# Recognizing a strand edge and its neighboring helix on an amidohydrolase-related protein

An open β-strand edge poses a mixed chemical problem. Its backbone needs precisely aligned hydrogen-bond partners, while the side chains around it may be greasy, aromatic or charged. Here such an edge lies beside a helix in an amidohydrolase-related domain-containing protein from unclassified Betaproteobacteria, and the binder is a 66-residue miniprotein.

Target sequence, possibly one domain of the full protein: MVLVPQEIVHLIDRVAARYPGLKLAICHLALPTDKQDDEAFRDFDKVLTLAGRPNVVVKVSALPAYTSDSYPYRRIHPYLRRVYDAFGPRRMFWGTDFSRLKCSYRQALTMFTEEIPWLTDEDKEWIMGRGLCEWLEWDMPRSYKDSCRAGSH

Starting binder: SSEDILEKIFKLIEKAKEKANSDRIFYISLTFPDPDNPDVSYTVEVIVIARSDDGDFRLYAFFSVN

Structure prediction before any mutation:
């Protein structure tokens, strides 16, 4: 039994459609491990079609891992823009999923916060925490303790 | 087939729905050959988490490709 990468997107789409109440997050934009640049993003348009499912969100923290470019990783900025155009700032999350990064945490952070001029301050508020907390339906701490996983149970 | 794979994922989600009152995480890992390089494989991981809040149940699924 063989499942090709395009079928992975179809599989996710079928799950999202069958379970409209399921809150579904795609880690690493479903990008292949250990591929970079054109090879990594070959099927990216197919991933973006999942934006048509309102219960689907994406995690964007690992984008620097998918380019051979040096800081500020400008080759991946157009792909981040395409995620923004497809999903919107409320359905894309930064701040988790750093295990694939080959750069420092500070570089990943400053690329996102300082090097992308079309991201507004309001966009960054959504992408860097508010969106995840609302997606999880957790109480936001007034003291900014920065926990989006305020536990119950 | 892709329908067989979907059925495994659907069963995982149904099991999570059935056990939503318990503190359980449900997991499946499915490995496939890379069509461009058959000596390389990738893995789809699905984690399903149920959370109970005031009698309501919320299901979260995380899909990873490795």
């Amino acid at each position: 039994m063989v499942l090709v990468p395009q079928e992975i997107v179809h599989l996710i789409d079928r799950v999202a459609a069958r379970y409209p109440g399921l809150k579904l997050a795609i880690c690493h934009l479903a990008l292949p491990t250990d591929k970079q640049d054109d090879e990594a993003f070959r099927d990216f348009d197919k991933v973006l079609t999942l934006a048509g499912r309102p219960n689907v969100v994406v995690k964007v923290s690992a984008l620097p891992a998918y380019t051979s470019d040096s800081y500020p990783y400008r080759r991946i900025h157009p792909y981040l823009r395409r995620v923004y155009d497809a999903f919107g700032p409320r359905r894309m999350f930064w701040g988790t999923d750093f295990s694939r990064l080959k750069c420092s945490y500070r570089q990943a952070l400053t690329m996102f916060t300082e090097e992308i001029p079309w991201l507004t301050d309001e966009d960054k508020e959504w992408i860097m925490g508010r969106g995840l907390c609302e997606w999880l339906e957790w109480d936001m701490p007034r003291s900014y303790k920065d926990s989006c996983r305020a536990g119950s149970h | 087939s892709s329908e067989d794979i979907l059925e495994k994922i659907f069963k995982l989600i149904e099991k999570a729905k059935e056990k939503a009152n318990s503190d359980r995480i449900f997991y499946i890992s499915l490995t496939f050959p890379d069509p461009d390089n058959p000596d390389v494989s990738y893995t789809v991981e699905v984690i399903v988490i149920a959370r109970s809040d005031d009698g309501d149940f919320r299901l979260y699924a995380f899909f990873s490709v490795n």

All structures and binding effects described here come from computation rather than experiment.

In the starting model, the binder's third strand pairs with the target backbone at Lys23, Ala25 and Cys27. The binder's first helix lies against the target helix carrying Leu11, Arg14 and Val15, and reaches target Tyr19 just beyond it. Each step makes one swap in the best design so far and is judged against that design. Residues belong to the binder unless marked as the target's.

## The third strand and the first helix

Step 1, Val65→Pro near the end of the third strand, is expected to hurt, so valine stays. Valine rests against target Ile8 and Ala30, and its backbone hydrogen-bonds to target Arg100. Proline preserves all of this except the contact with target Ile8. That lost hydrophobic packing may be the cost, along with proline's generally poor fit in strands.

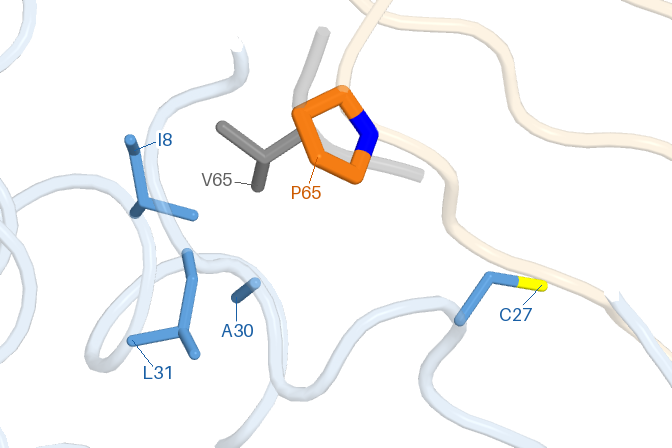
Val65→Pro beside target Ile8, Cys27, Ala30 and Leu31, with the old side chain in gray, the new one in orange and target residues in blue. The close-ups each come from a single predicted structure, whose polar contacts are dashed; the description keeps to bonds found in a majority of the models.

In step 2, Leu6→Glu in the first helix is predicted to make little difference and is not kept. Glutamate lies against target Leu11 and Arg14 as leucine does, and adds a salt bridge to the arginine. Meanwhile Glu3 loses its own bridge to that arginine, so the design seems to exchange one ion pair for another.

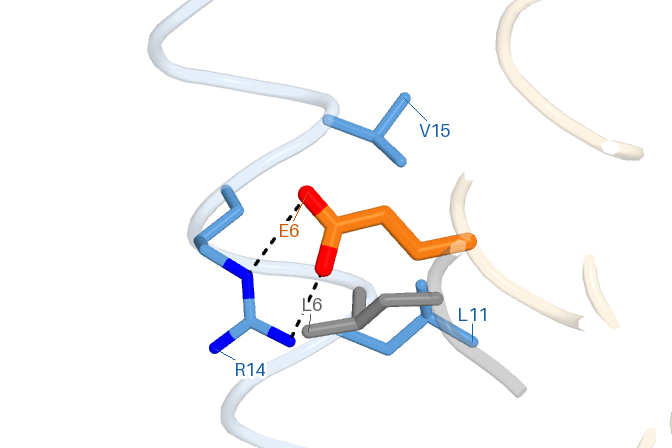
Leu6→Glu with target Leu11, Arg14 and Val15.

Step 3 makes Tyr60→Phe in the third strand, a swap expected to hurt and therefore dropped. The ring still sits against target Lys23, Trp135 and Leu136, but without a hydroxyl it cannot hydrogen-bond to the backbone of target Leu136. Since the side chains differ only in that hydroxyl, the bond probably contributes something that packing alone does not.

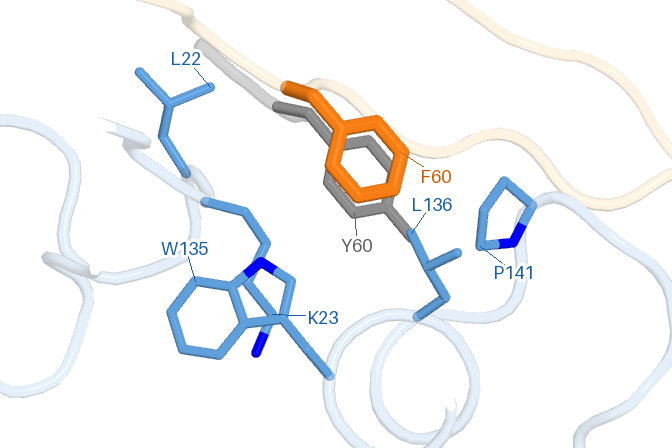
Tyr60→Phe among target Leu22, Lys23, Trp135, Leu136 and Pro141.

Ile9→Val, in the first helix, leaves predicted binding about the same in step 4. Isoleucine contacts target Leu11, and the smaller valine meets both target Leu11 and Val15. Either branched hydrophobic residue appears to suit this greasy face of the helix. Isoleucine remains.

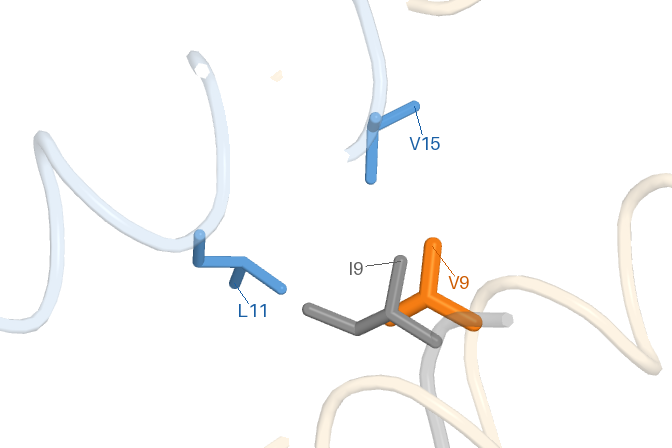
Ile9→Val facing target Leu11 and Val15.

Step 5 returns to the third strand with Tyr60→Gln, which is expected to hurt badly and is discarded. Glutamine only grazes target Lys23, giving up the packing against target Trp135 and Leu136 as well as the hydrogen bond. The binder shifts position, and Phe62 also loses target Trp135. Read beside the milder phenylalanine result, this suggests that ring and hydroxyl both matter, and that a flexible polar group cannot stand in for them.

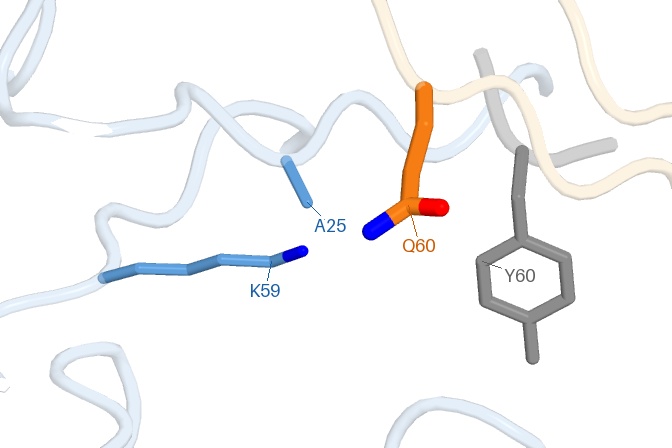
Tyr60→Gln near target Ala25 and Lys59, with the old binder superimposed on the new pose.

For step 6 the swap is Ile13→Met in the first helix, and it is expected to hurt. Methionine retains isoleucine's contact with target Tyr19 and also reaches target Leu22, while some contacts elsewhere rearrange. The local packing does not explain the setback, although ordering a more flexible side chain may carry a cost. The starting binder is still the best design so far.

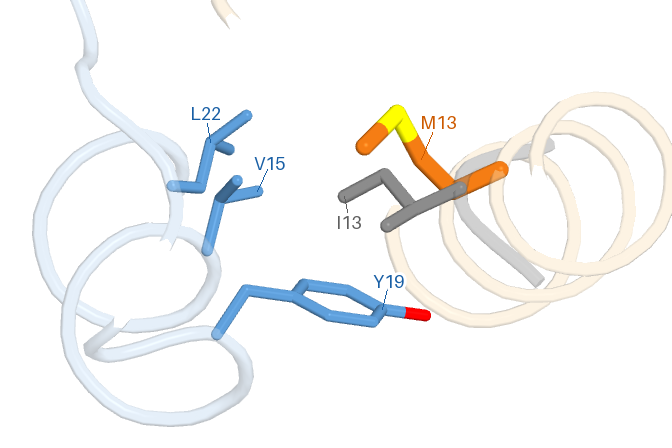
Ile13→Met alongside target Val15, Tyr19 and Leu22.

Step 7, Ile5→Asn early in the first helix, is expected to help, and this variant becomes the best design so far. Isoleucine contacts target Met1, Leu3 and Leu11, whereas asparagine merely brushes the last of these. Phe32 and Pro33 also release target Leu3 and Val2, while Tyr42 picks up target Val4 and Ser64 meets target Cys27. The contacts offer no clear cause. One possibility is that the binder seats better when it grips the target's extreme N-terminus less.

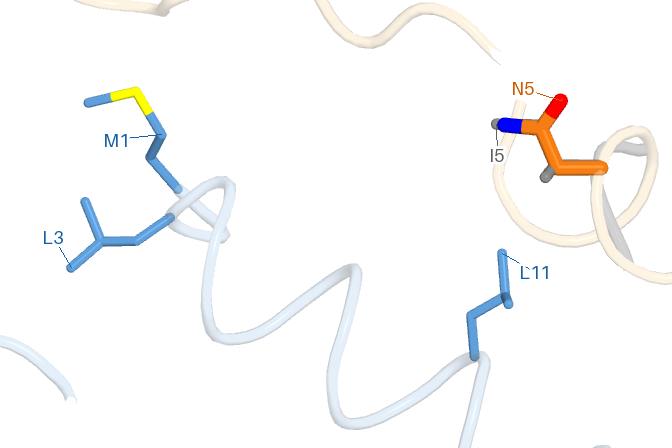
Ile5→Asn with target Met1, Leu3 and Leu11.

## The target's Tyr19 loop and N-terminal region

In step 8, Leu59→Tyr in the third strand is expected to help, and it is carried forward with Asn5. Leucine touches target Leu22 and pairs its backbone with target Lys23. Tyrosine does the same and extends over target Tyr19 and Gly21. Its broad ring probably covers this loop more fully, enough to outweigh the loss of a salt bridge between Arg58 and target Glu137.

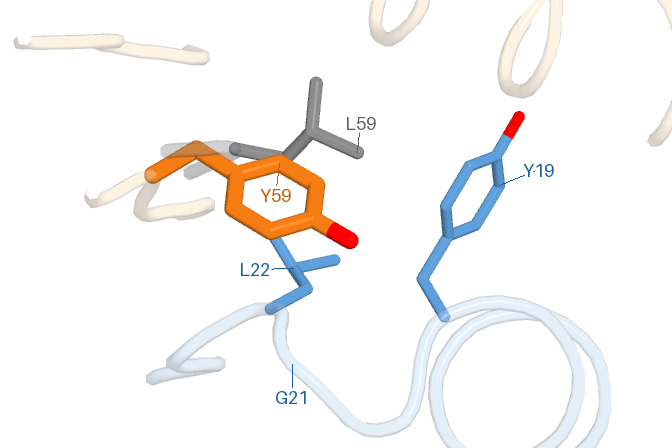
Leu59→Tyr beside target Tyr19, Gly21 and Leu22.

Step 9 brings Val44→Leu to the second strand, with no appreciable change expected. Both side chains rest on target Ile8, and leucine's extra carbon finds no new partner. Valine seems sufficient for this hydrophobic contact and is retained.

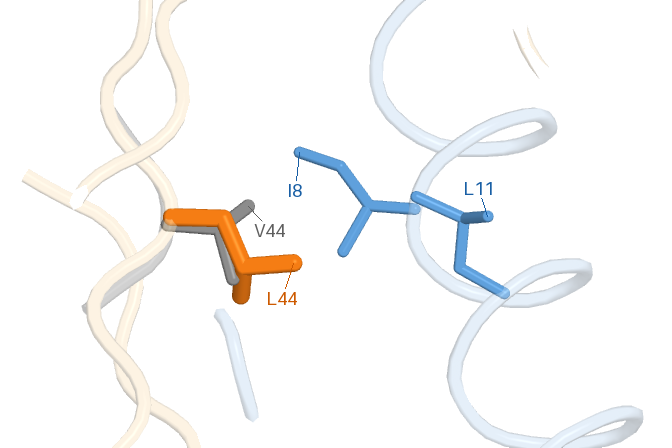
Val44→Leu near target Ile8 and Leu11.

Glu14→Lys, the charge reversal of step 10, is expected to hurt and is set aside. From the first helix, glutamate both leans on target Tyr19 and hydrogen-bonds to it, while lysine makes only a glancing contact. A carboxylate can accept a hydrogen bond from a tyrosine hydroxyl, which a charged amine cannot. Nearby target Arg18 may also disfavor another positive charge.

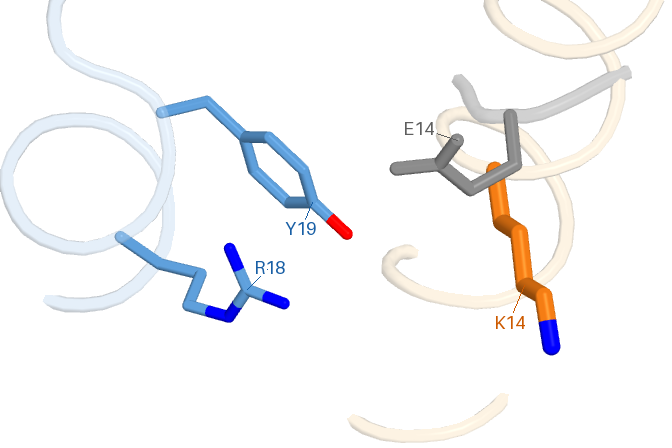
Glu14→Lys with target Arg18 and Tyr19.

At step 11, Tyr42→Leu in the second strand is predicted to be roughly neutral. Tyrosine spans target Val4 and Pro32. Leucine keeps only the valine, which Phe32 now touches too. The contact with target Pro32 may be worth little, or its loss may be offset. Tyrosine stays.

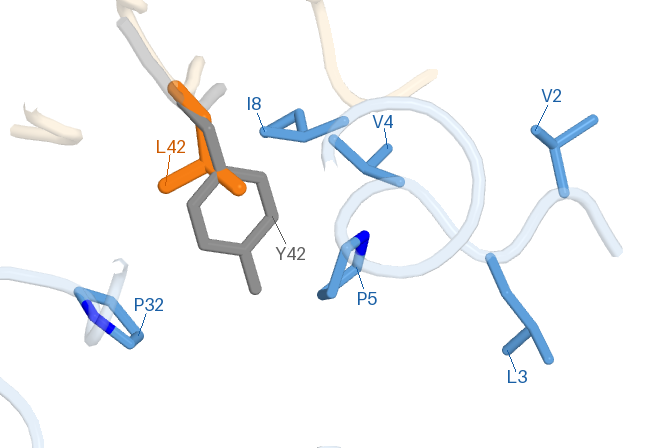
Tyr42→Leu among target Val2, Leu3, Val4, Pro5, Ile8 and Pro32.

Step 12 places Lys17→Phe in the first helix, where it is expected to hurt severely, so lysine is kept. Lysine scarcely meets target Tyr19, while phenylalanine presses against target Tyr19 and Leu22. Further back along the helix, however, Glu3 and Leu6 lose target Arg14 and Ile9 loses target Val15. New contacts form, including a salt bridge from binder Glu7 to target Arg14. The ring may gain its local packing by disturbing how the whole helix sits.

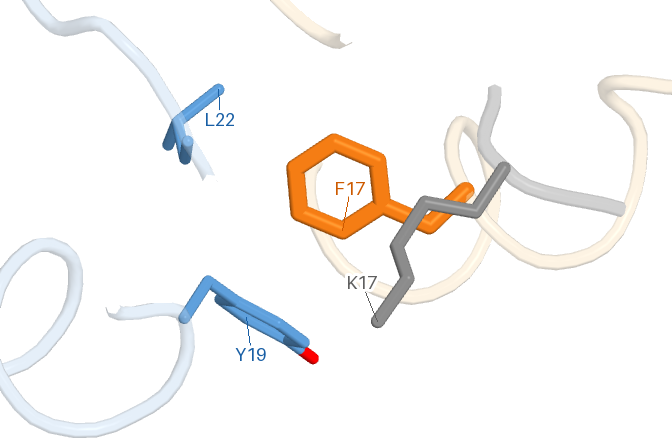
Lys17→Phe beside target Tyr19 and Leu22, with the old binder overlaid on the new pose.

With Phe32→Tyr in the first strand, step 13 is expected neither to help nor to hurt. The ring trades target Leu11 for target Glu7, a plausible move for a more polar side chain. Ser2 gains a hydrogen bond to that glutamate, and Tyr42 loses target Pro32. These exchanges apparently balance, and phenylalanine remains.

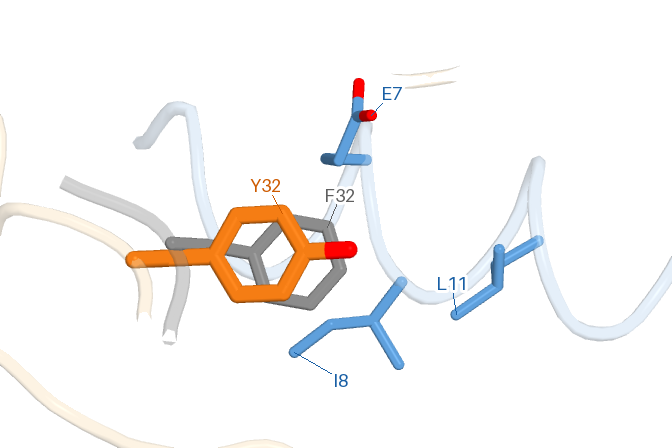
Phe32→Tyr near target Glu7, Ile8 and Leu11.

## Along the paired strands

Step 14, Arg58→Pro early in the third strand, is expected to hurt greatly and is not adopted. In the best design so far, arginine hydrogen-bonds to the backbone of target Leu136 and lies along target Glu137 and Met140. Proline has no consistent partner, and neighboring Tyr59 loses target Tyr19 and Gly21. The damage probably combines the loss of arginine's reach with a backbone constraint that displaces the next residue.

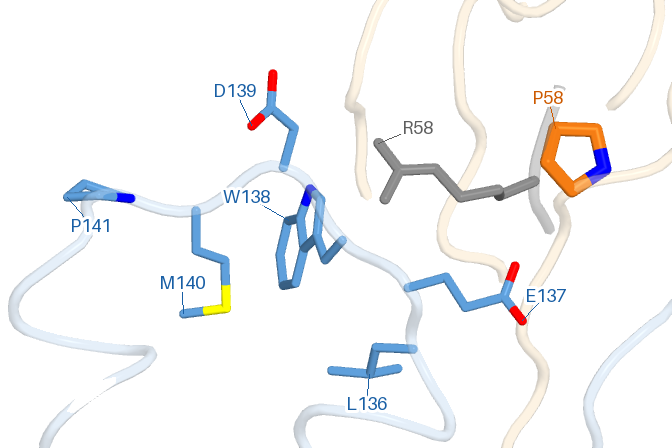
Arg58→Pro with the target segment from Leu136 to Pro141.

Tyr59→Asn follows in step 15 and is expected to hurt by a wide margin. The backbone hydrogen bond to target Lys23 survives, but the packing against target Tyr19, Gly21 and Leu22 disappears. Tyrosine, which stays, outperforms both leucine and asparagine here. That fits the idea that side-chain coverage of the loop adds substantially to strand pairing.

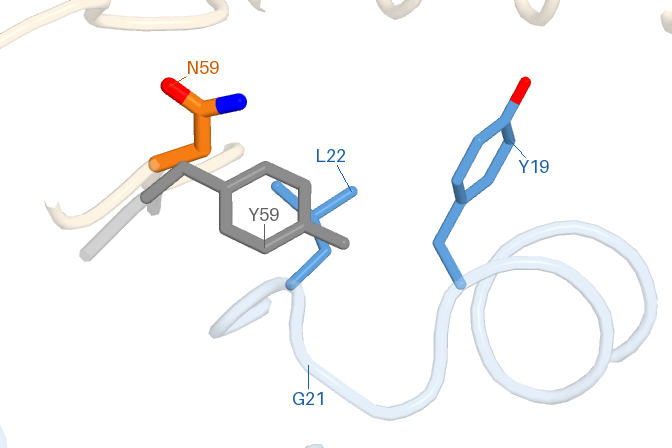
Tyr59→Asn facing target Tyr19, Gly21 and Leu22.

In step 16, Phe63→Glu farther along the third strand is expected to hurt severely and is rejected. Phenylalanine nestles among target Ile12, Val15 and Leu24 while its backbone pairs with target Ala25 and Cys27. The glutamate variant cannot be placed reliably on the target, so its contacts are unknown. Putting a charge into this hydrophobic patch would plausibly be costly, since it must shed water without gaining a partner.

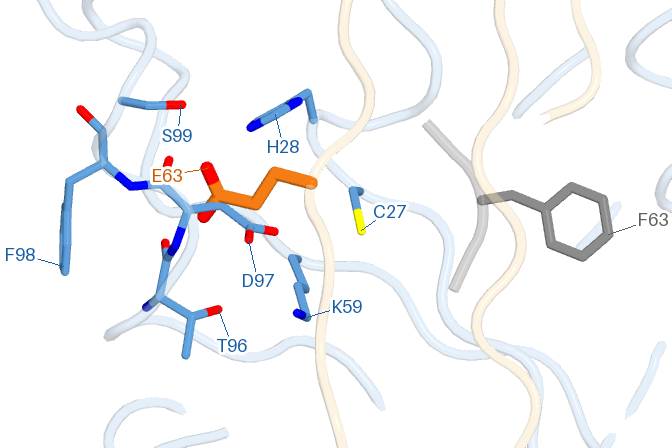
Phe63→Glu, with the variant overlaid on the earlier design's pose, near target Cys27, His28, Lys59 and Thr96 to Ser99.

## The rim of the interface

Step 17 makes Lys17→Gly in the first helix, and it is expected to hurt badly, so lysine stays. Although lysine only skims target Tyr19, the glycine variant has no trustworthy bound arrangement. So faint a contact cannot explain the result. Glycine tends to destabilize helices, and together with the phenylalanine result this suggests that the position matters for the helix's shape and seating.

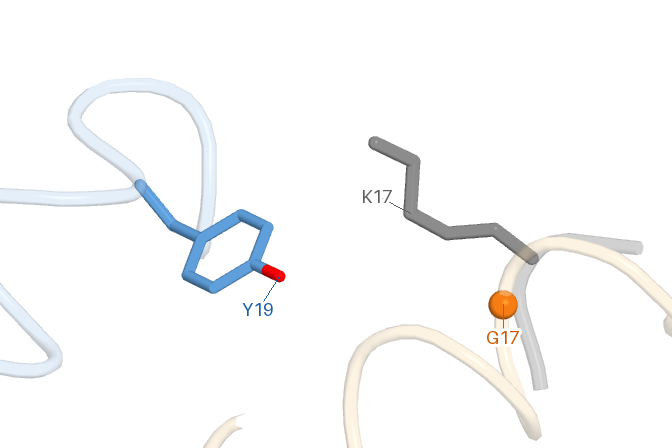
Lys17→Gly near target Tyr19, with the variant superimposed on the earlier design's pose.

In step 18, Asp36→Glu in a binder loop leaves expected binding essentially unchanged and is not kept. Aspartate has a marginal contact with target Met1, and glutamate makes no lasting one. The charge is conserved and the site is probably mostly in solvent, so the extra length has little to act on.

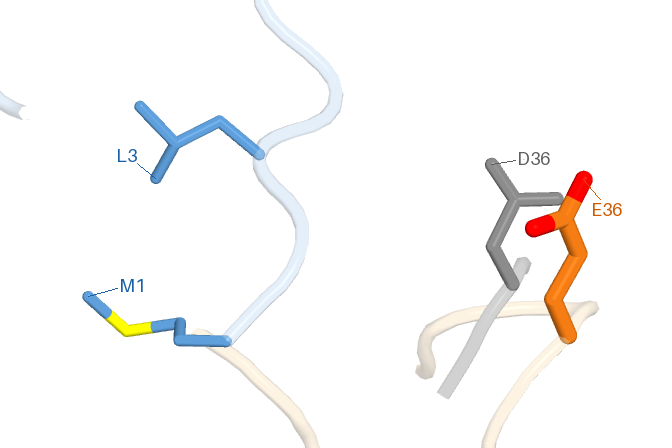
Asp36→Glu with target Met1 and Leu3.

## The interface as a whole

The best design overall carries Ile5→Asn and Leu59→Tyr, and it is predicted to bind far better than the start, with a confidently modelled interface.

Its sequence: SSEDNLEKIFKLIEKAKEKANSDRIFYISLTFPDPDNPDVSYTVEVIVIARSDDGDFRYYAFFSVN

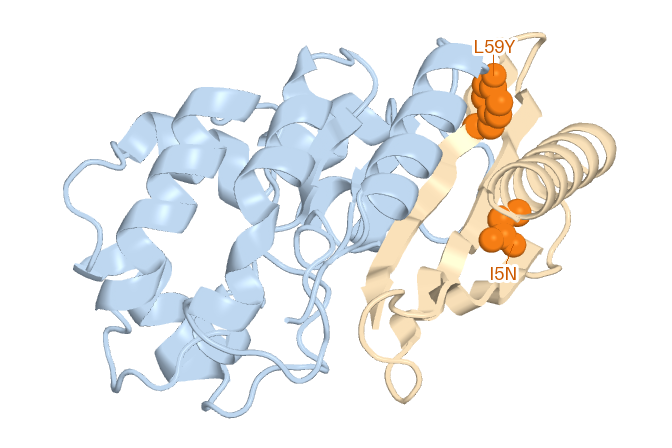
The whole final complex, with the target in pale blue, the binder in pale orange and the changed side chains, Asn5 and Tyr59, as orange spheres.

The predictions favor a binder that pairs a strand with target Lys23, Ala25 and Cys27 and equips that strand with large side chains. Position 59 does best with tyrosine spread over the target's Tyr19 loop. Position 60 favors tyrosine, apparently for both ring and hydroxyl, and position 63 a hydrophobic ring among target Ile12, Val15 and Leu24. The long Arg58 and the branched Val65 support the ends.

On the binder's helix, the models favor isoleucine at 13, a hydrogen-bond acceptor such as glutamate at 14, helix-friendly lysine at 17, and polar asparagine over isoleucine at 5. Positions 6, 9, 32, 36, 42 and 44 tolerate the swaps tried without benefiting.

The predictions argue against proline in the pairing strand, polar or charged replacements for its aromatics at 59, 60 and 63, a positive charge at 14, and glycine or a bulky ring at 17. Added packing on the target's Tyr19 loop is favored when it comes from strand position 59, but not in the swaps tried at helix positions 13 and 17.